# Mutating a minibinder against a TauD/TfdA-like protein

The target was a TauD/TfdA-like domain-containing protein from Alphaproteobacteria, and the sequence used may be one domain of it. Its binding site was a largely hydrophobic patch of β-strands bordered by loops.

Target sequence: MGVRGSHTNADLSFHTDCSSNISPPDYVGLMCVRPALEGGESQLTNWYAVYNKLLETRPDLCARGFQPILFDRQLEHAENEPRVLSRPPFAFDGKISMRYSERLNRQGYKVANQAMDQKTEEMLSAISDILEDPEMRVDLNFKPGQIQWINNASIGHRRTSYIDHPGDPSLRRCLVRMWIRDKGKISYLG

Starting 63-residue minibinder: MSLEFSPSESFEIVKELVKDDPLLEKAFETLIQIWQDLARAKGMTDEEIEKQLKEGLEILFDD

Predicted structure:
Amino acid sequence: MGVRGSHTNADLSFHTDCSSNISPPDYVGLMCVRPALEGGESQLTNWYAVYNKLLETRPDLCARGFQPILFDRQLEHAENEPRVLSRPPFAFDGKISMRYSERLNRQGYKVANQAMDQKTEEMLSAISDILEDPEMRVDLNFKPGQIQWINNASIGHRRTSYIDHPGDPSLRRCLVRMWIRDKGKISYLG
Amino acid sequence: MSLEFSPSESFEIVKELVKDDPLLEKAFETLIQIWQDLARAKGMTDEEIEKQLKEGLEILFDD
Repeated sequence: MGVRGSHTNADLSFHTDCSSNISPPDYVGLMCVRPALEGGESQLTNWYAVYNKLLETRPDLCARGFQPILFDRQLEHAENEPRVLSRPPFAFDGKISMRYSERLNRQGYKVANQAMDQKTEEMLSAISDILEDPEMRVDLNFKPGQIQWINNASIGHRRTSYIDHPGDPSLRRCLVRMWIRDKGKISYLG
Repeated sequence: MSLEFSPSESFEIVKELVKDDPLLEKAFETLIQIWQDLARAKGMTDEEIEKQLKEGLEILFDD
């Protein structure tokens, strides 16, 4: 049984929310009630910039991103549906749209018992390298009462690892998250 | 989605978390207002929005 990344204090690498959903949310909202004692910073990246850098340096890997790769559905699917979603991480219809989670991609191949092809491996590694460049991100120190709404297809987000208050649970990190989905669609429950 | 709380329970928990802090109360009201504005932009009618507000919004805790 997998633990969702939002339920641990470990670093949540850059991703789009619900990338393994058939129809991911269009917008994600966050409101800070209490920040962590240390760390837990919100980081944002512009997927256009990431895409453009990949296209500039490795157009062959960029092209691979328009072909399907696997996403682990984390058992958030109906009992009779596949464990993995097969979708391209990139879409371009006048603007770039992203569906991305390296963790769910790698886990997807594992749970499917399927070897990842070399181009996909290189693509994930290249994107990871691009994302580690401080110039590719904006760092935000979330303070109580601050709200962040982002376009989930255009903006990637990350939360750094954090240390929380050791004793009193009422002092621990507490953020409220909301999603906005296409009309008539809600998150898939498996 | 596997939630620890139902949508109506999550909404009430947030109301309790913010009730004694005017900054947080205003922030929560603002979060909900922006949700409504974006929902309208995505094509939800006022009736659909009102129904969601009465039945509970999909709210999660990110810890």

No binder here was made or tested, and all structures and binding effects are predictions.

In the starting model, the binder's second helix lay across target Met31, Ile147, Trp149, Met178 and Ile180, with binder Lys42 forming a salt bridge to target Asp26. Near its C-terminus, a binder strand paired with the target strand carrying Leu175 and Arg177. Each trial mutated the baseline, meaning the best design so far, and was compared with it.

## Trial 1

Leu31 to His, Leu38 to Ile and Met44 to Phe left predicted affinity about the same, so the baseline stayed. His31 kept the leucine's contacts, reached further to target Gly29, Leu30 and Val176, and hydrogen-bonded to target Trp149 and the Val176 backbone. Ile38 kept the same partners, while Phe44 found target Asp182 and Lys183. The added contacts brought no net gain, perhaps because burying a polar group costs it its bonds to water.

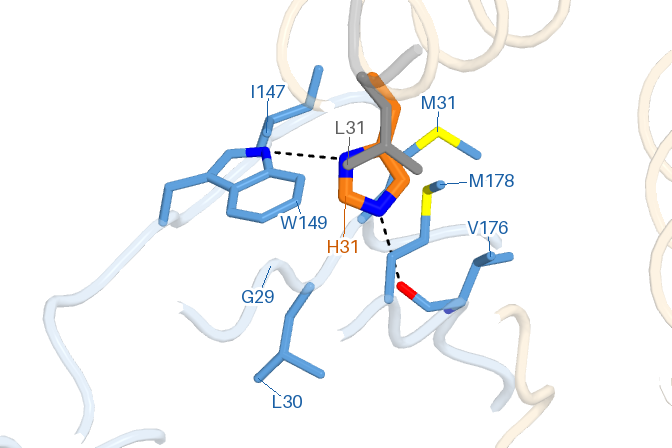
Leu31 to His, with the old side chain gray, the new one orange and target residues, including Trp149 and Val176, blue. Here and below, any dashes link polar atoms that lie close in one sampled model; the text counts only contacts that most of the models share.

## Trial 2

Trp35 to Tyr, Leu57 to Phe and Ile59 to Val made little difference in silico and were not kept. Tyr35 covered target Trp149, Met178 and Ile180 as tryptophan had. Phe57 added target Val176, but binder positions 31, 32 and 59 lost their packing against target Met178, so gains and losses may have cancelled.

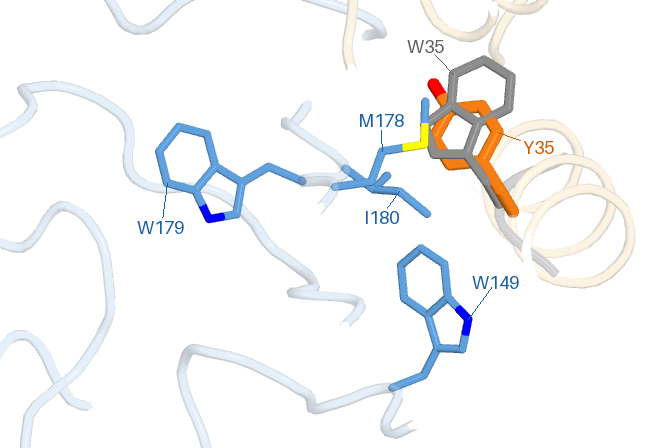
Trp35 to Tyr beside target Trp149, Met178 and Ile180.

## Trial 3

With Ala27 to Glu and Lys42 to Arg, the design was predicted to bind far worse and was discarded. The binder shifted on the target. Glu27 lost alanine's contact with target Met31, a hydrophobic neighbor probably ill suited to a carboxylate. Arg42 kept the positive charge, but its salt bridge went to target Asp182 instead of Asp26.

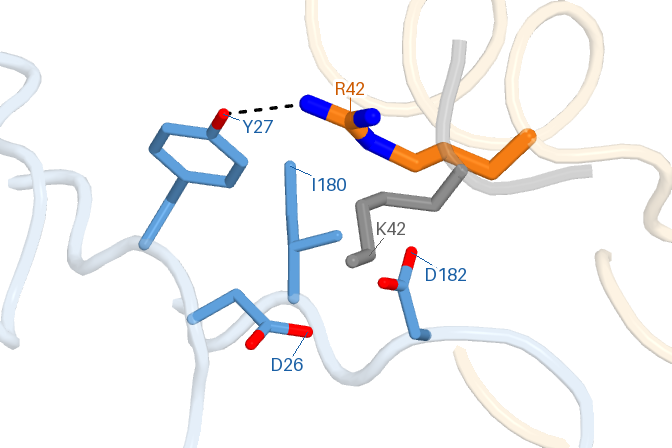
Lys42 to Arg with target Asp26, Tyr27 and Asp182.

## Trial 4

Leu24 to Tyr and Leu31 to Phe were strongly disfavored by the calculation, and the baseline stood. Tyr24 traded target Val33 for Gly145. Phe31 touched the same target residues as histidine had in trial 1, but without the hydrogen bonds, and binder Ile32 lost target Met178. Either larger ring may have disturbed the seating of the helix.

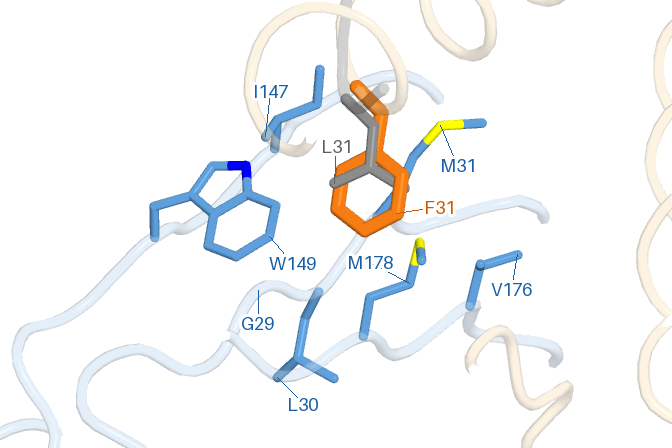
Leu31 to Phe among target Met31, Ile147, Trp149 and Val176.

## Trial 5

Met1 to Ile, Leu31 to Ile and Lys42 to Asn gave much lower predicted affinity and were dropped. The binder could not be placed reliably, so there were no new contacts to interpret. Met1 had made no stable contact, which casts suspicion on the other two mutations: one put a β-branched residue at the center of the interface, and the other removed the charge facing target Asp26.

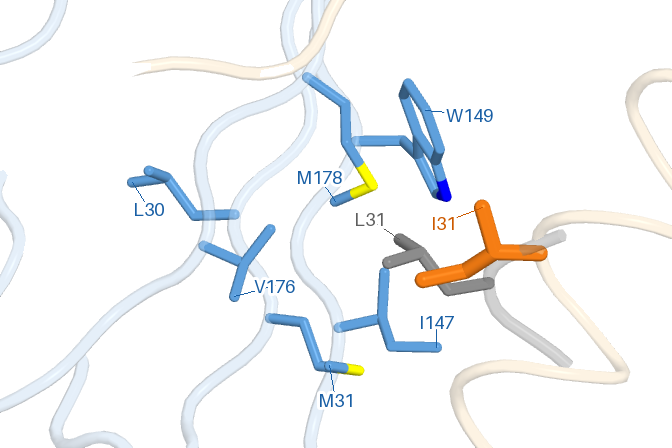
Leu31 to Ile with target Met31, Ile147, Trp149 and Met178.

## Trial 6

Leu31 to His, Trp35 to Phe and Glu58 to Ser were predicted to strengthen binding, and this design became the baseline. His31 again hydrogen-bonded to target Trp149 and the Val176 backbone, which leucine's side chain cannot do. Phe35 kept the tryptophan's partners with a smaller ring. Where Glu58 had rested against target Trp179, Ser58 paired its backbone with target Arg177. Binder Gln52 and Leu53 also engaged target Arg181 and Met178, respectively.

Since His31 had brought no net gain in trial 1, its value may depend on the accompanying mutations.

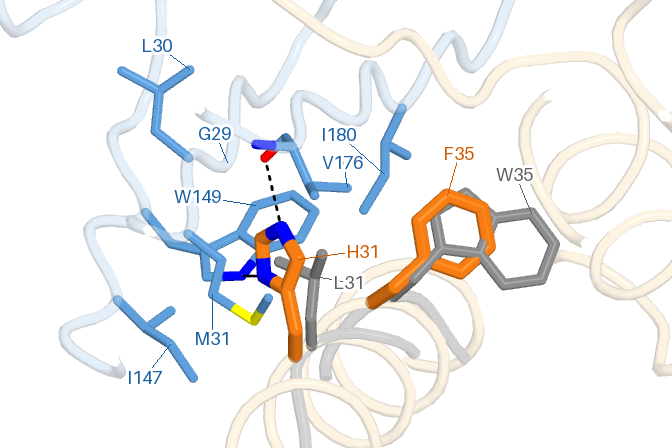
Leu31 to His and Trp35 to Phe with target Trp149, Val176 and Ile180.

## Trial 7

Val18 to Ile, Phe28 to Val and Ile34 to Val underperformed in silico and were set aside. Ile18 lost valine's marginal contact with target Met31. Val28 still touched target Met31 and Val34 still touched target Trp149, and contacts even appeared elsewhere. The contacts alone did not explain the result, although the smaller side chains plausibly buried less hydrophobic surface.

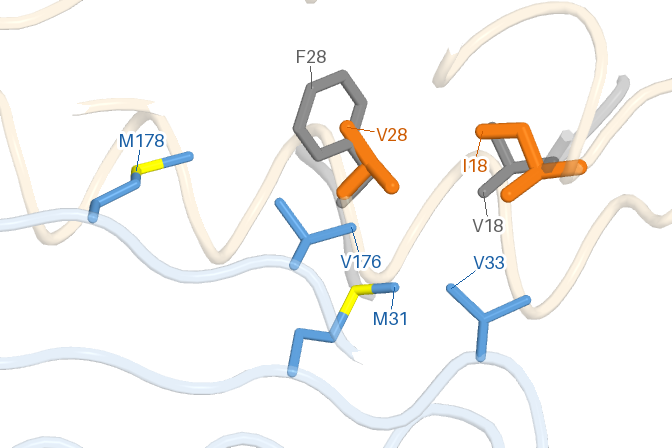
Phe28 to Val and Val18 to Ile near target Met31, Val33 and Met178.

## Trial 8

After Leu57 to Thr and Asp62 to Gly, predicted affinity was higher, and both mutations entered the baseline. Thr57 lay against target Met178, whereas leucine had touched Val176. The backbone of Asp62 had bonded to target Asn9, but that of Gly62 paired with target Arg173. Binder Gly56 also gained a backbone bond to target Trp179. Threonine's preference for strands and glycine's flexibility may together have helped extend the pairing at both ends.

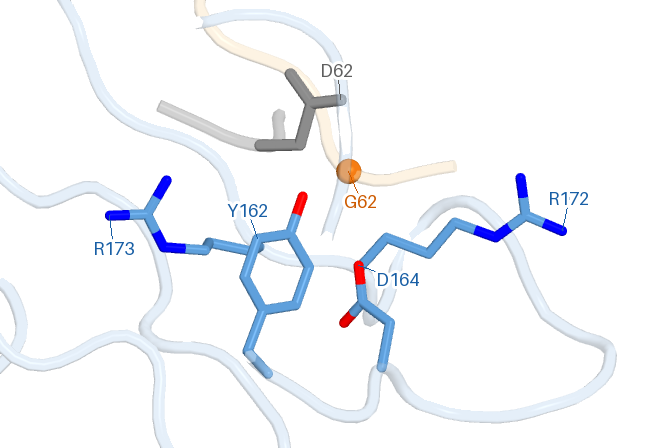
Asp62 to Gly near target Arg172 and Arg173, with the old binder laid onto the new pose.

## Trial 9

Ile32 to Val, Met44 to Phe and Asp63 to Gln were about neutral in the calculation, leaving the baseline unchanged. Position 32 only grazed target Met178 with either side chain. Phe44 again met target Asp182 and Lys183, and Gln63 bonded to the backbone of target His7, while binder Ser58 lost its side-chain bond to target Arg177. These new contacts with peripheral loops seemed to offer little.

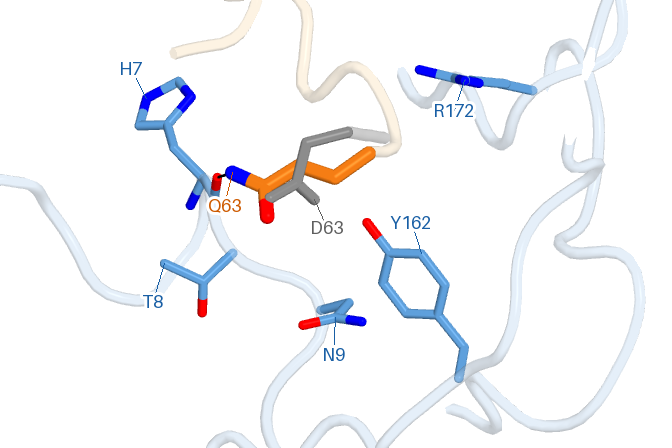
Asp63 to Gln beside target His7, Thr8 and Asn9.

## Trial 10

Phe28 to Gln, Ala39 to Leu and Phe61 to Tyr were predicted to weaken binding and were not kept. Gln28 retained target Met31 but lost Met178, and nearby binder His31 lost its hydrogen bonds. Leu39 settled against target Ile180, and Tyr61 moved from target Pro169 and Arg172 to Cys174. One reading is that the Phe28 ring both covered the methionines and helped position the histidine.

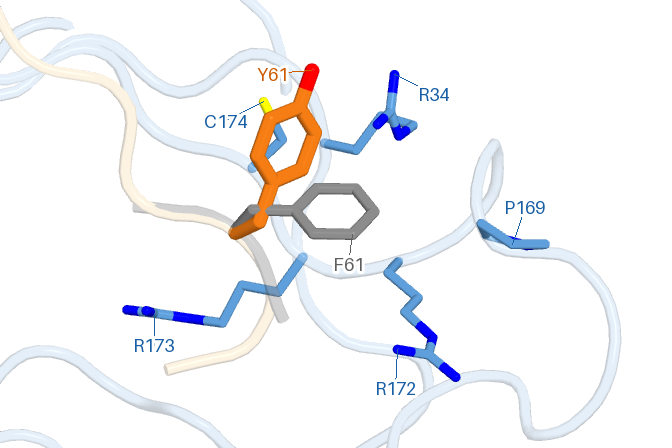
Phe61 to Tyr with target Pro169, Arg172 and Cys174.

## Trial 11

Ala27 to Ser, His31 to Ser and Lys42 to Thr lowered predicted affinity, so the baseline stayed. Ser27 kept alanine's contacts and added a hydrogen bond to the backbone of target Gly145. Ser31, apparently too short to fill the histidine's pocket, touched only target Met178, and Thr42 gave up the salt bridge to target Asp26. Either loss could account for the result.

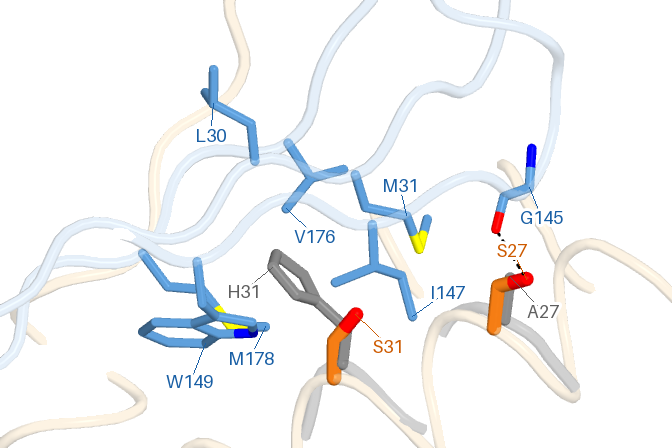
His31 to Ser and Ala27 to Ser with target Gly145, Trp149 and Met178.

## Trial 12

With Leu23 to Phe and Gln36 to Ile, predicted binding was essentially unchanged, and neither was adopted. Leu23 had only brushed target Pro144, whereas Phe23 rested on target Gly145, but neighboring binder Leu24 lost target Val33. Position 36 stayed out of the interface. This looked like an even exchange at the rim.

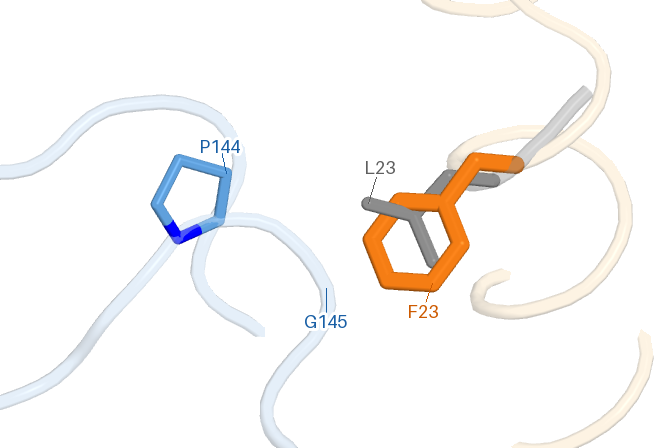
Leu23 to Phe beside target Pro144 and Gly145.

## Trial 13

Gly56 to Ile, Leu60 to Ile and Phe61 to Gln were disfavored by the calculation and dropped. Ile56 reached target Met178 and Ile186 but lacked glycine's backbone bond to target Trp179. Ile60 kept its backbone bond to target Leu175 while losing the packing there, and Gln61 made only glancing contacts. Binder Gln52 and Thr57 also released target Arg181 and Met178, suggesting that the entry into the strand had been disturbed.

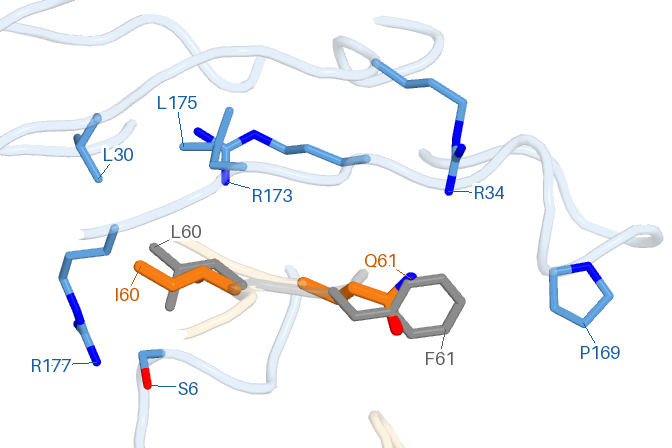
Leu60 to Ile and Phe61 to Gln near target Pro169, Leu175 and Arg177.

## Trial 14

The design carrying Phe35 to Tyr, Ser58 to Leu and Leu60 to Phe was predicted to bind worse and was discarded. Tyr35 kept the same neighbors, but Leu58 lost serine's hydrogen bonds to target Arg177, Phe60 lost the backbone bond to target Leu175, and binder Gly56 lost its bond to target Trp179. The bulkier strand side chains may have pushed the two backbones apart.

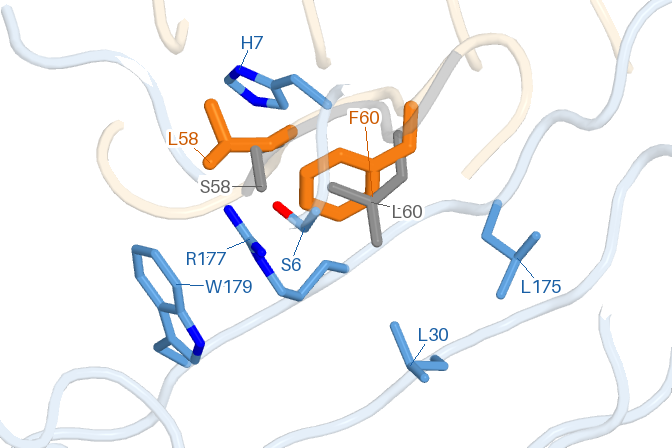
Leu60 to Phe and Ser58 to Leu along target Leu175, Arg177 and Trp179.

## Trial 15

Ile34 to Tyr and Phe35 to Leu underperformed the baseline in silico and were not kept. Both positions still touched target Trp149, and Leu35 also retained target Met178 and Ile180. Only the contact between binder Lys42 and target Ile180 disappeared, so the contacts explained little. A poorer shape match around the target tryptophan is one possibility.

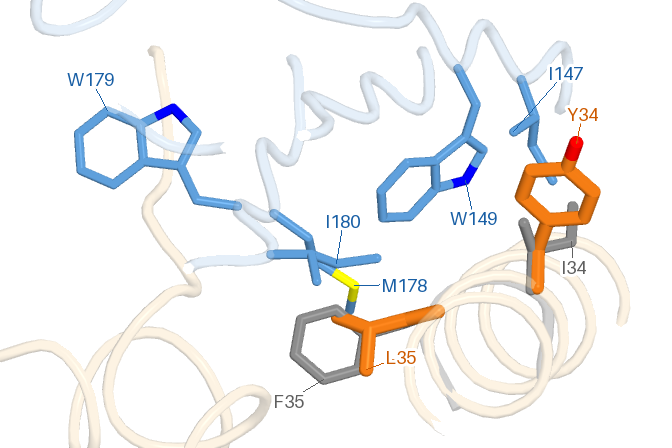
Phe35 to Leu and Ile34 to Tyr with target Trp149, Met178 and Ile180.

## Trial 16

Ala27 to Ser, Ile59 to Val and Phe61 to Tyr roughly matched the baseline in predicted affinity and did not replace it. Ser27 again bonded to the backbone of target Gly145, position 59 remained marginal, and Tyr61 again moved to target Cys174. Their tolerance here suggests that Tyr61 and Ser27 were not the main causes of the losses in trials 10 and 11.

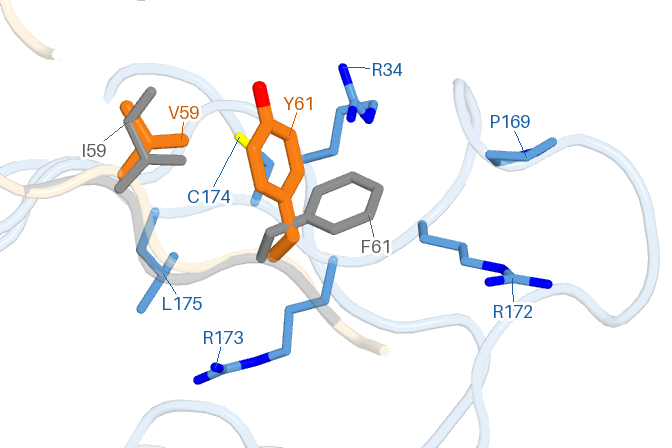
Phe61 to Tyr and Ile59 to Val near target Pro169, Cys174 and Leu175.

## Trial 17

Leu3 to Arg and Phe61 to Met had no clear effect on predicted binding, and the baseline stood. Neither residue at position 3 engaged the target consistently. Met61 only skimmed the target around Pro169, where phenylalanine had packed, implying that the ring was dispensable.

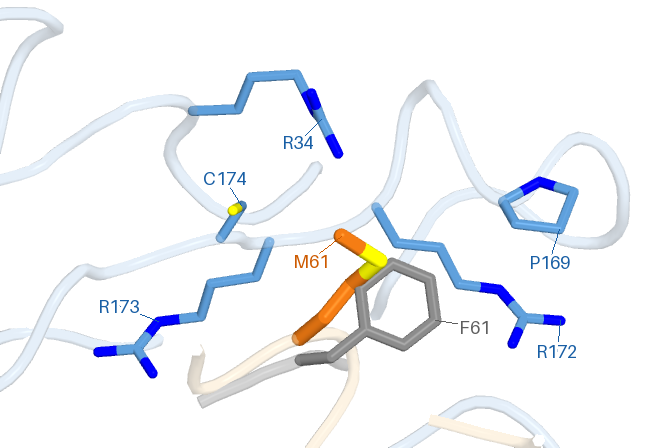
Phe61 to Met with target Pro169, Arg172 and Cys174.

## Trial 18

Met44 to Gln, Leu53 to Val and Gly56 to Pro were predicted to weaken binding greatly and were rejected. Gln44 bonded to the backbone of target Arg181, but binder Gln52 lost its hold there, and binder positions 53 and 57 both lost target Met178. Pro56 made no backbone bond to target Trp179. Proline lacks an amide hydrogen, but isoleucine had also lost this bond, so glycine's small size or flexibility may be what mattered.

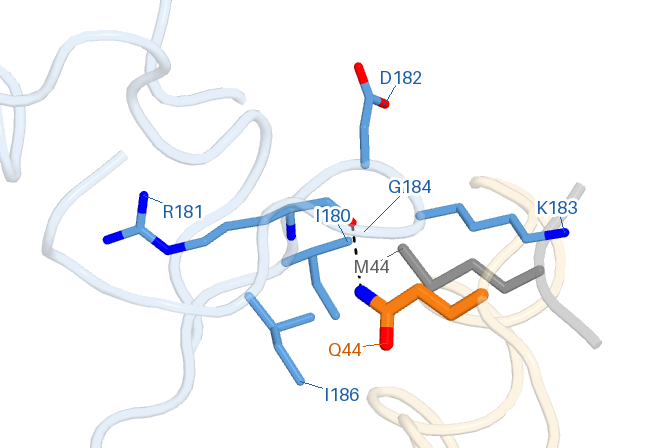
Met44 to Gln beside target Arg181, Asp182 and Lys183.

## What the predictions favor

The best design came from trial 8 and had a confidently modelled interface. It carried Leu31 to His, Trp35 to Phe, Leu57 to Thr, Glu58 to Ser and Asp62 to Gly, and was predicted to bind better than the start.

Final sequence: MSLEFSPSESFEIVKELVKDDPLLEKAFETHIQIFQDLARAKGMTDEEIEKQLKEGTSILFGD

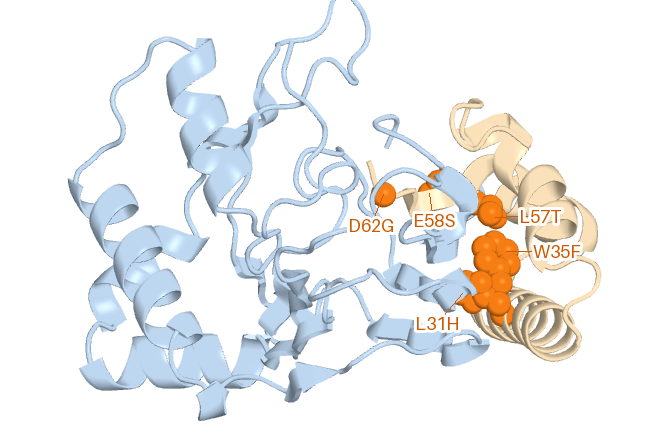
The whole final complex, with the target pale blue, the binder pale orange and side chains that differ from the start as orange spheres.

Because every trial combined mutations, preferences at single positions are inferences. On the binder's second helix, the predictions favored His31, which both filled a pocket and hydrogen-bonded to target Trp149 and Val176. Around it they favored hydrophobic cover from Phe28, Ile34 and Phe35, a small residue at position 27, and Lys42 opposite target Asp26. Along the target strand from Arg173 to Trp179, they favored extended backbone pairing, with glycine at binder positions 56 and 62, compact Thr57 and Ser58, and Leu60.

Changes at binder positions 3, 23, 36, 44, 59, 61 and 63 could be tolerated but brought no predicted gain. The calculations argued against shrinking the helix's hydrophobic residues at positions 28 and 34, placing glutamate at 27, putting Phe, Ile or Ser at 31, or replacing Lys42. They also disfavored bulk at positions 56, 58 and 60 that came at the expense of backbone hydrogen bonds.